Engineer: A phenylalanine on a beta strand marks the site on our target, a soluble ligand binding domain-containing protein from Actinomycetota.

The target sequence, possibly a single domain, is: MTETQTEIPKGSYAAGERVKLPAGAEPPFTVFINGIEQPKGSYRIEGGEIHFGRPIVKEKVGMSRWLAMYLGLFGTYRKNETIDLQFSRGGKVDLRSDLPVIPYAEGEAP

The starting minibinder, of 83 residues, is: NGKIRPLTDEELVSLAMKFRRLAKEKGSIEYEFIFKVFALAFENGVPVILSLKSSEKEIIKYAYKLARKYFPKEYREYLKAIQ

Computed backbone of the complex, before any changes:
């Protein structure tokens, strides 16, 4: 069995390409992936969602509840992309960390 | 300018994101925990009182003090994870 390296690493999966804006979120928006501020042209905000135009990669969750809690707490895997958003709410700076990725519909995965 | 004072919202977000980035770059459980503490402090309105000239070691020490005081549940979970 011969396999080439895929663009999605082993142990990871394409989770989706969109994230919902938090309720009441107003511009300006600053999007961080793995703590790195994303250029404005690399995503678009439309219909109350952030659209990345590419798969966001997540690590496959281990089978134990402890491992799932551990991964959610630490985000230590380099291949697991975390999305954080700085935005305005009520005229003040606000932040939401670890925004959930909207999953692909069935049959829609890359 | 080394005055110890409450960080602004923008300074605290920047500090938190610095640690998230470092955690991902180095695969560091500790840096990820420090990120979480500062993110929680921001979300819960807990003042972060530091000098902008503080060393990384001083910042990490401060984050542990903050976690023990304001986020003991998250601190206990972290301690379990590193044992």
């Amino acid at each position: 069995m011969t396999e080439t390296q895929t663009e999605i690493p082993k142990g990871s999966y394409a989770a989706g390409e969109r994230v919902k804006l938090p309720a009441g979120a107003e511009p300006p928006f600053t999007v961080f992936i793995n703590g790195i501020e994303q250029p404005k042209g690399s995503y678009r905000i439309e219909g109350g969602e952030i659209h990345f135009g590419r798969p966001i990669v997540k690590e496959k969750v281990g089978m134990s509840r402890w491992l799932a809690m551990y991964l959610g707490l630490f985000g230590t895997y380099r291949k697991n992309e975390t999305i954080d958003l700085q935005f305005s709410r009520g005229g003040k700076v606000d932040l939401r960390s670890d925004l959930p990725v909207i999953p692909y519909a069935e049959g829609e995965a890359p | 300018n080394g005055k110890i004072r409450p960080l602004t919202d923008e300074e605290l977000v920047s500090l938190a994101m610095k640690f998230r980035r470092l955690a991902k770059e180095k695969g560091s459980i500790e840096y990820e925990f420090i990120f979480k503490v500062f993110a929680l402090a921001f979300e819960n309105g807990v003042p972060v009182i530091l000098s902008l000239k503080s060393s990384e070691k001083e910042i990490i020490k401060y984050a542990y003090k903050l976690a023990r005081k304001y986020f003991p549940k998250e601190y206990r979970e972290y301690l379990k994870a590193i044992q």

Analyst: All structures and shifts in binding here come from computation, not measurement. Binder helix 1 lies across the target's strands and a neighboring loop, with further contacts from helices 2 and 4.

Engineer: What happens with E32D and A81I?

Analyst: Binder Glu32 touches target Phe74 and Thr76, and Ala81 touches target Tyr70 and Phe74. The variant ranks worse than its parent, the best design so far. Asp32 hydrogen-bonds to target Tyr77, while Ile81 has no lasting partner. Losing the Tyr70 and Phe74 packing may be the cost.

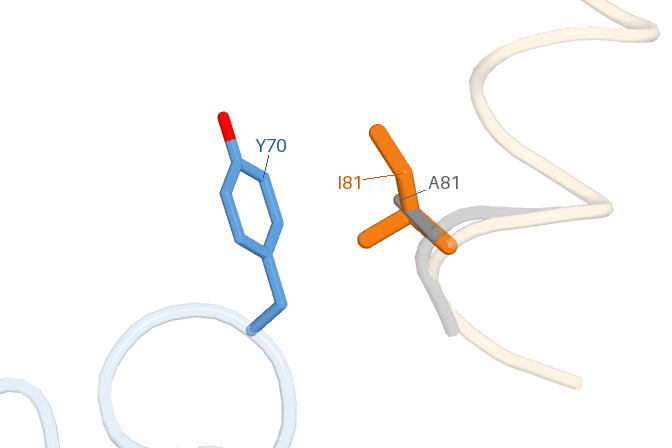
A81I near target Tyr70, with the old side chain gray, the new one orange and the target blue. The close-ups each come from a single predicted structure, whose polar contacts are dashed; the description keeps to bonds found in a majority of the models.

Engineer: And V13K with I29L?

Analyst: Binder Val13 rests on target Leu95, and Ile29 on target Phe74. This ranks far worse, with no reliable placement on the target. A charged lysine probably suits the greasy patch poorly, though the changes aren't separated.

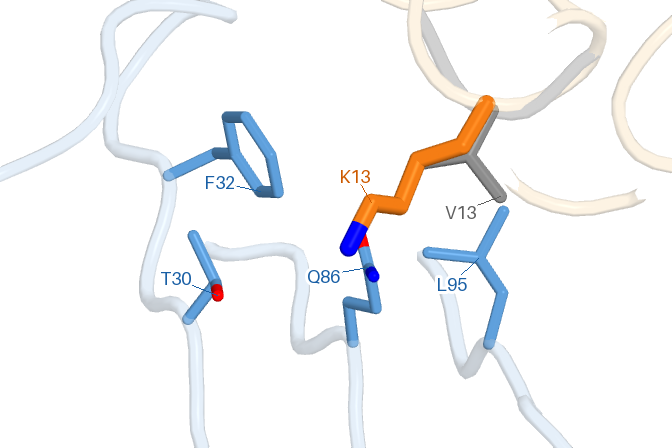
V13K overlaid near target Thr30, Phe32, Gln86 and Leu95.

Engineer: What about G27E and K80R?

Analyst: Gly27, in a binder loop, grazes target Thr76, and Lys80 has no stable contact. The pair ranks better and becomes the parent. Neither new residue holds a contact. Binder Val13 gains target Gln86 and Lys24 loses target Thr82, which doesn't clearly explain the gain.

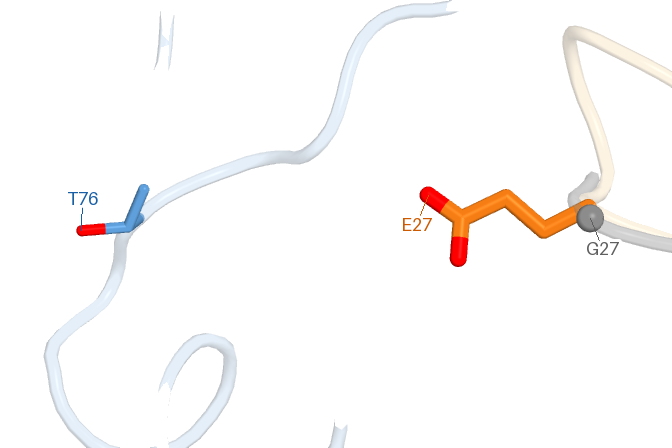
G27E beside target Thr76.

Engineer: How do F42V, A81I and I82V fare?

Analyst: Phe42, on binder helix 2, covers target Val93, Asp94 and Leu95, while Ala81 and Ile82 have no steady partners in this parent. The result ranks better, and all three carry forward. Val42 keeps Asp94 and Leu95, and the binder shifts. Its Val13 reaches target Phe32, Arg20 hydrogen-bonds to target Thr82 but stops packing against Asp84, and Arg21 bonds to the target's Gly35 backbone. The smaller residue at 42 may let helix 1 settle.

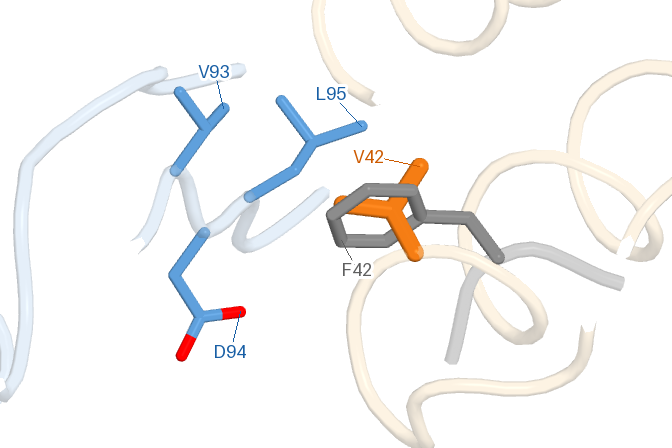
F42V against target Val93, Asp94 and Leu95.

Engineer: Then A23G and E32D?

Analyst: Binder Ala23 has no regular contact, and Glu32 now sits near the like-charged target Asp98. It ranks about the same, so the parent stays. Neither replacement engages the target, and binder Val13 loses target Leu95, perhaps offsetting any relief from repulsion.

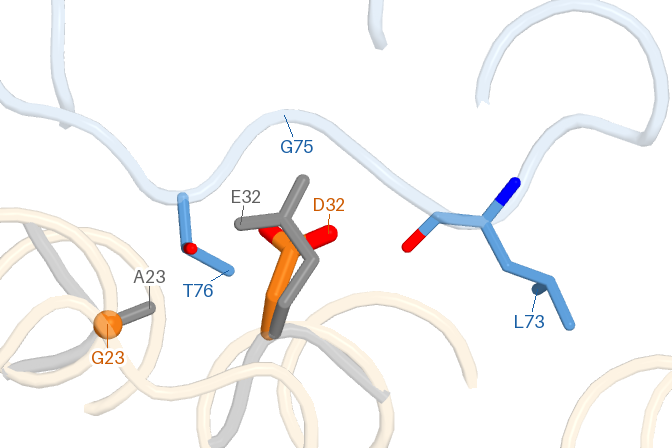
E32D and A23G, with target Leu73, Gly75 and Thr76.

Engineer: Suppose A23G comes with V42F.

Analyst: Binder Ala23 is unengaged, and Val42 touches target Asp94 and Leu95. That round ranks far worse. Phe42 regains target Val93, but the binder moves, losing the Phe32 contact and both arginine hydrogen bonds gained earlier. The ring's bulk plausibly displaces helix 1.

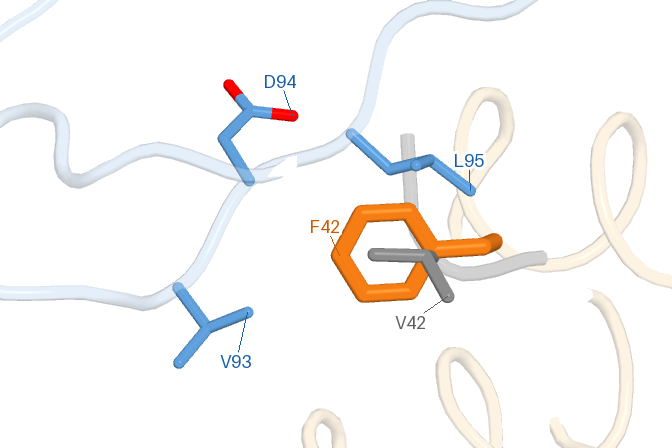
V42F beside target Val93, Asp94 and Leu95.

Engineer: What of E32D, V42F and R80K?

Analyst: Binder Glu32 neighbors target Asp98, Val42 meets target Asp94 and Leu95, and Arg80 has no firm partner. The trio ranks far worse. Asp32 touches target Thr76 and Phe42 adds Val93, but binder Val13 loses target Phe32 and Gln86, and Lys36 its hydrogen bond to target Ser97. Phenylalanine is again the suspect.

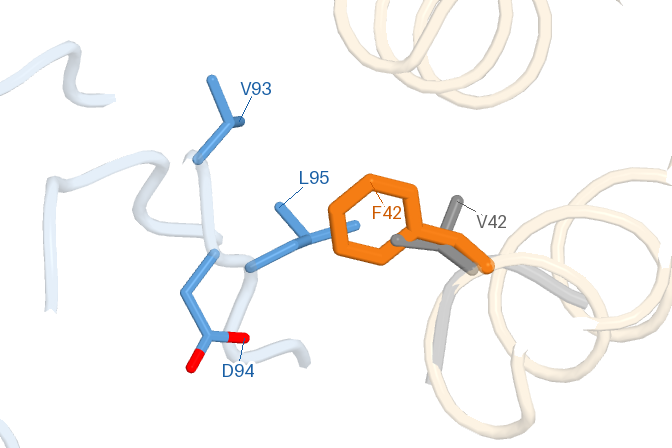
V42F with target Val93, Asp94 and Leu95.

Engineer: How about D9I, R20Y and K24L?

Analyst: Binder Asp9 touches target Val93. Arg20 forms salt bridges with target Asp84 and Asp98 and hydrogen-bonds to Thr82, while Lys24 bonds to the target's Asn80 backbone. Replacing them ranks far worse, leaving no dependable pose. Less polar side chains probably cannot sustain that network.

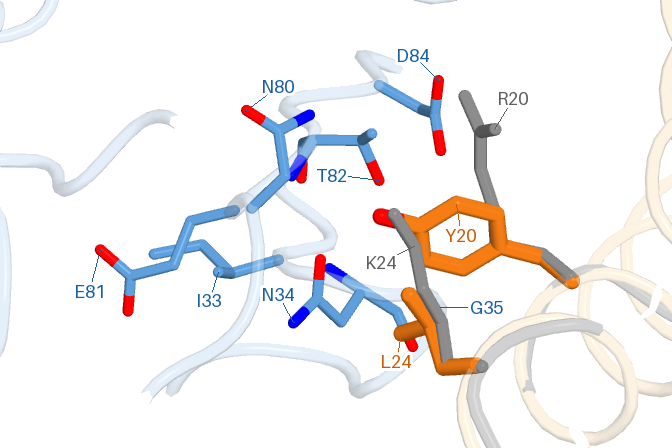
R20Y and K24L overlaid near target Asn34, Asn80, Thr82 and Asp84.

Engineer: And P6E with A39E?

Analyst: Binder Pro6 has no persistent contact, and Ala39 brushes target Leu95 and Ser97. The ranking is essentially level, and neither is kept. Glu39 packs against both, and binder Lys24 bonds to target Thr82. However, Arg20 loses its Thr82 bond and Asp98 bridge, and Val13 loses Leu95, so the effects may cancel.

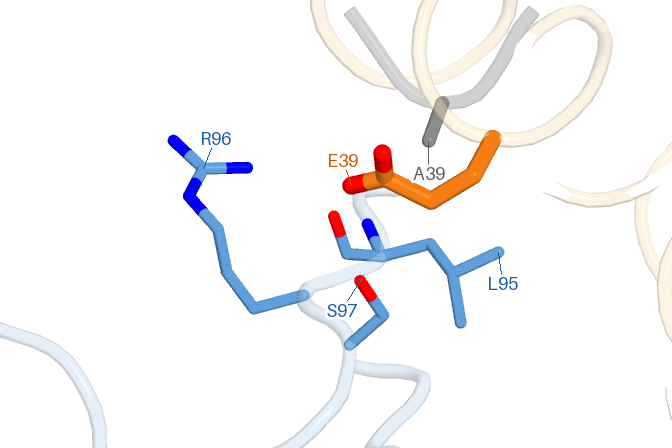
A39E beside target Leu95, Arg96 and Ser97.

Engineer: What do R20H, R21D and K36N do?

Analyst: Binder Arg20 bridges the two target aspartates, Arg21 lies on target Gly35 and Ile36, and Lys36 pairs with target Ser97 and Asp98. This ranks far worse, and its placement is uncertain. Removing three positive charges and adding a negative one likely suits this acidic surface badly.

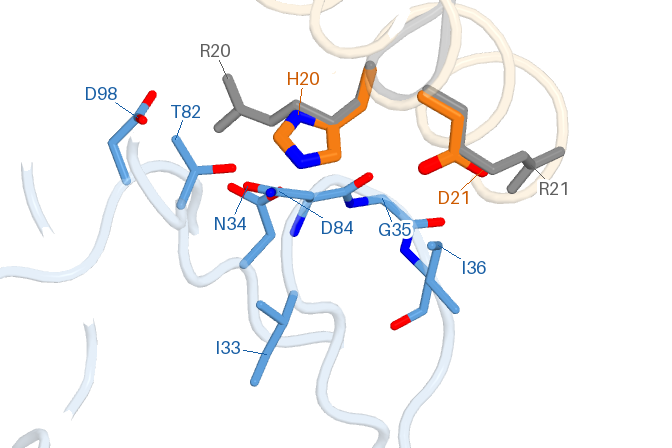
R20H and R21D overlaid near target Gly35, Ile36, Asp84 and Asp98.

Engineer: Take M17F, R20H and E43W.

Analyst: Binder Met17 nestles against target Phe32, Asp84 and Leu95, beside Arg20's bridges, and Glu43 pairs with target Arg96. The variant ranks far worse, without a trustworthy pose. Lost salt bridges or crowding by the rings could each be responsible.

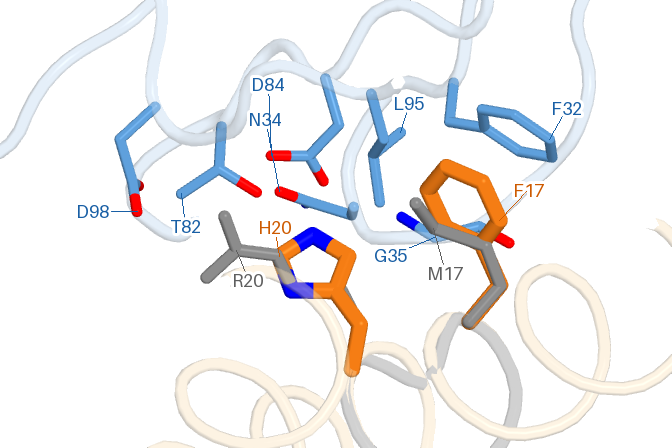
R20H and M17F overlaid near target Phe32, Asp84, Leu95 and Asp98.

Engineer: And R20Q with V42H?

Analyst: Binder Arg20 holds target Thr82, Asp84 and Asp98, and Val42 sits on target Asp94 and Leu95. The pair ranks far worse, and no clear pose emerges. Glutamine cannot form salt bridges and histidine puts a ring back at 42, so either could hurt.

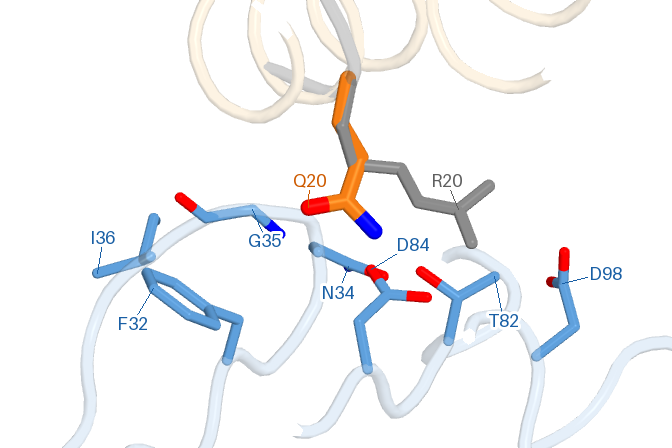
R20Q overlaid near target Thr82, Asp84 and Asp98.

Engineer: What about just E32D and V42F?

Analyst: Binder Glu32 lies by target Asp98, and Val42 by target Asp94 and Leu95. This ranks far worse. Asp32 meets target Tyr77 and Phe42 adds Val93, but the binder shifts, losing Val13's contacts with Phe32 and Gln86 and Lys36's bond to Ser97. Since A23G and E32D together are neutral, V42F is the likelier cause.

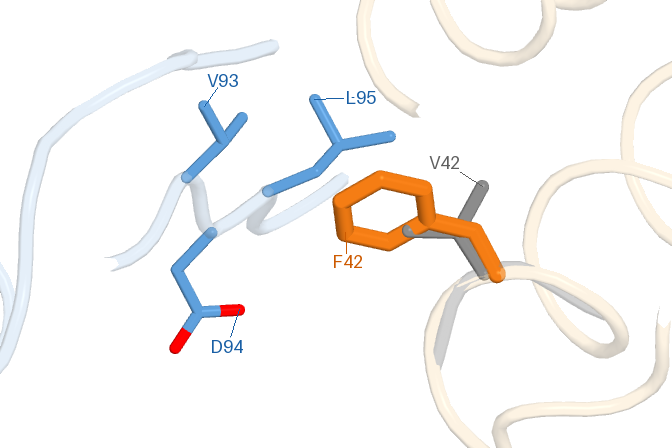
V42F next to target Val93, Asp94 and Leu95.

Engineer: How do R21T, K24S and K36S compare?

Analyst: These binder residues hydrogen-bond to target Gly35, Asn80 and Ser97, respectively. Shortening them ranks worse. Thr21 bonds to the backbone of target Asn34 and Gly35, Ser24 only touches Asn34, and Ser36 disengages. Binder Arg20 also loses its Thr82 bond and Asp98 bridge, so reach and positive charge both seem useful.

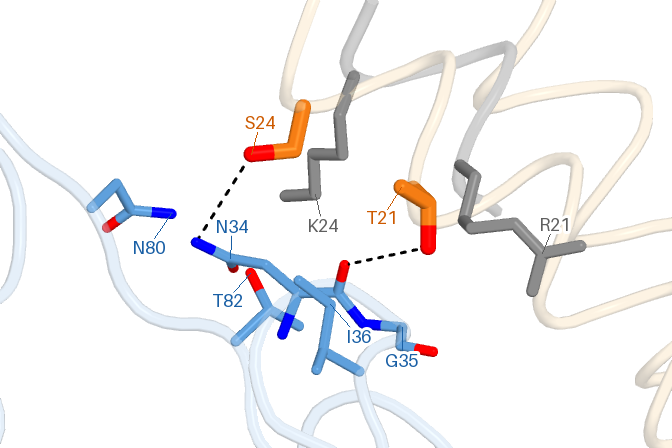
K24S and R21T with target Asn34, Gly35, Ile36, Asn80 and Thr82.

Engineer: And V13M with R20Y?

Analyst: Binder Val13 fits against target Phe32, Gln86 and Leu95, while Arg20 spans the aspartates. It ranks far worse, with no convincing placement. Tyrosine lacks the charge, and methionine may overfill the patch.

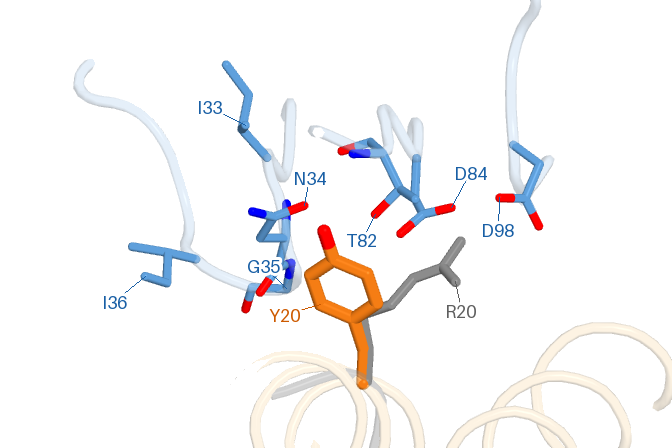
R20Y overlaid near target Thr82, Asp84 and Asp98.

Engineer: What about A39E with R80K?

Analyst: Binder Ala39 skims target Leu95 and Ser97, and Arg80 has no steady partner. The ranking hardly moves, so the parent stands. Glu39 packs against both target residues, and the earlier trade recurs: binder Lys24 gains a Thr82 bond, Arg20 loses its own and the Asp98 bridge, and Val13 loses Leu95.

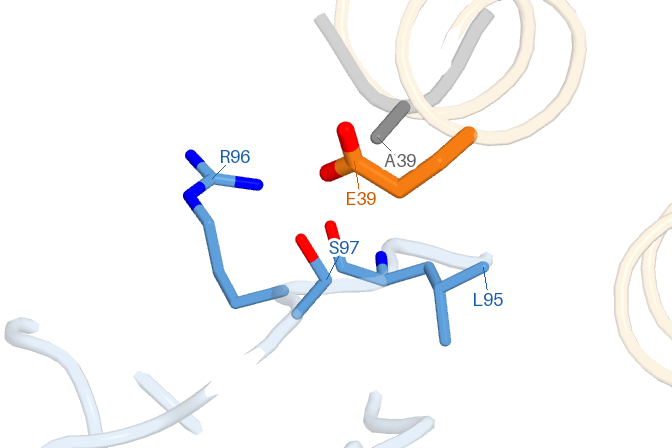
A39E against target Leu95, Arg96 and Ser97.

Engineer: Which design comes out best?

Analyst: The one carrying G27E, F42V, K80R, A81I and I82V, which ranks far better than the start. Its interface is confidently predicted, and there binder Glu27 touches target Arg65 and Met69.

Its sequence is: NGKIRPLTDEELVSLAMKFRRLAKEKESIEYEFIFKVFALAVENGVPVILSLKSSEKEIIKYAYKLARKYFPKEYREYLRIVQ

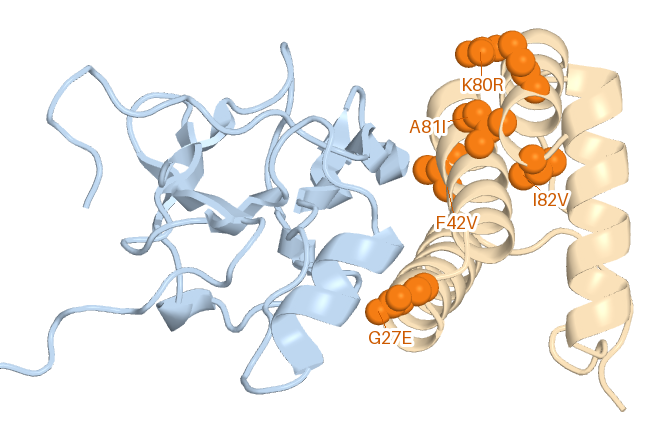
The final complex, with the target pale blue, the binder pale orange and the changed side chains as orange spheres.

Engineer: So what does this target want from a binder?

Analyst: The predictions favor a helix presenting Val13 and Met17 to the target's hydrophobic Phe32 and Leu95, with Arg20 bridging target Asp84 and Asp98. Every variant lacking that arginine ranks far worse, though always alongside other changes. Long, positive side chains seem preferred at binder positions 21, 24 and 36, reaching the target's loop backbone and Asp98, while Glu43 complements target Arg96.

At binder position 42, the predictions favor compact valine over a ring, even though phenylalanine touches more of the target. They also suggest avoiding charge at 13 and acidic residues in place of the basic ones. Extra contact, as with glutamate at 39, brings no predicted gain when helix 1 gives up contacts in exchange.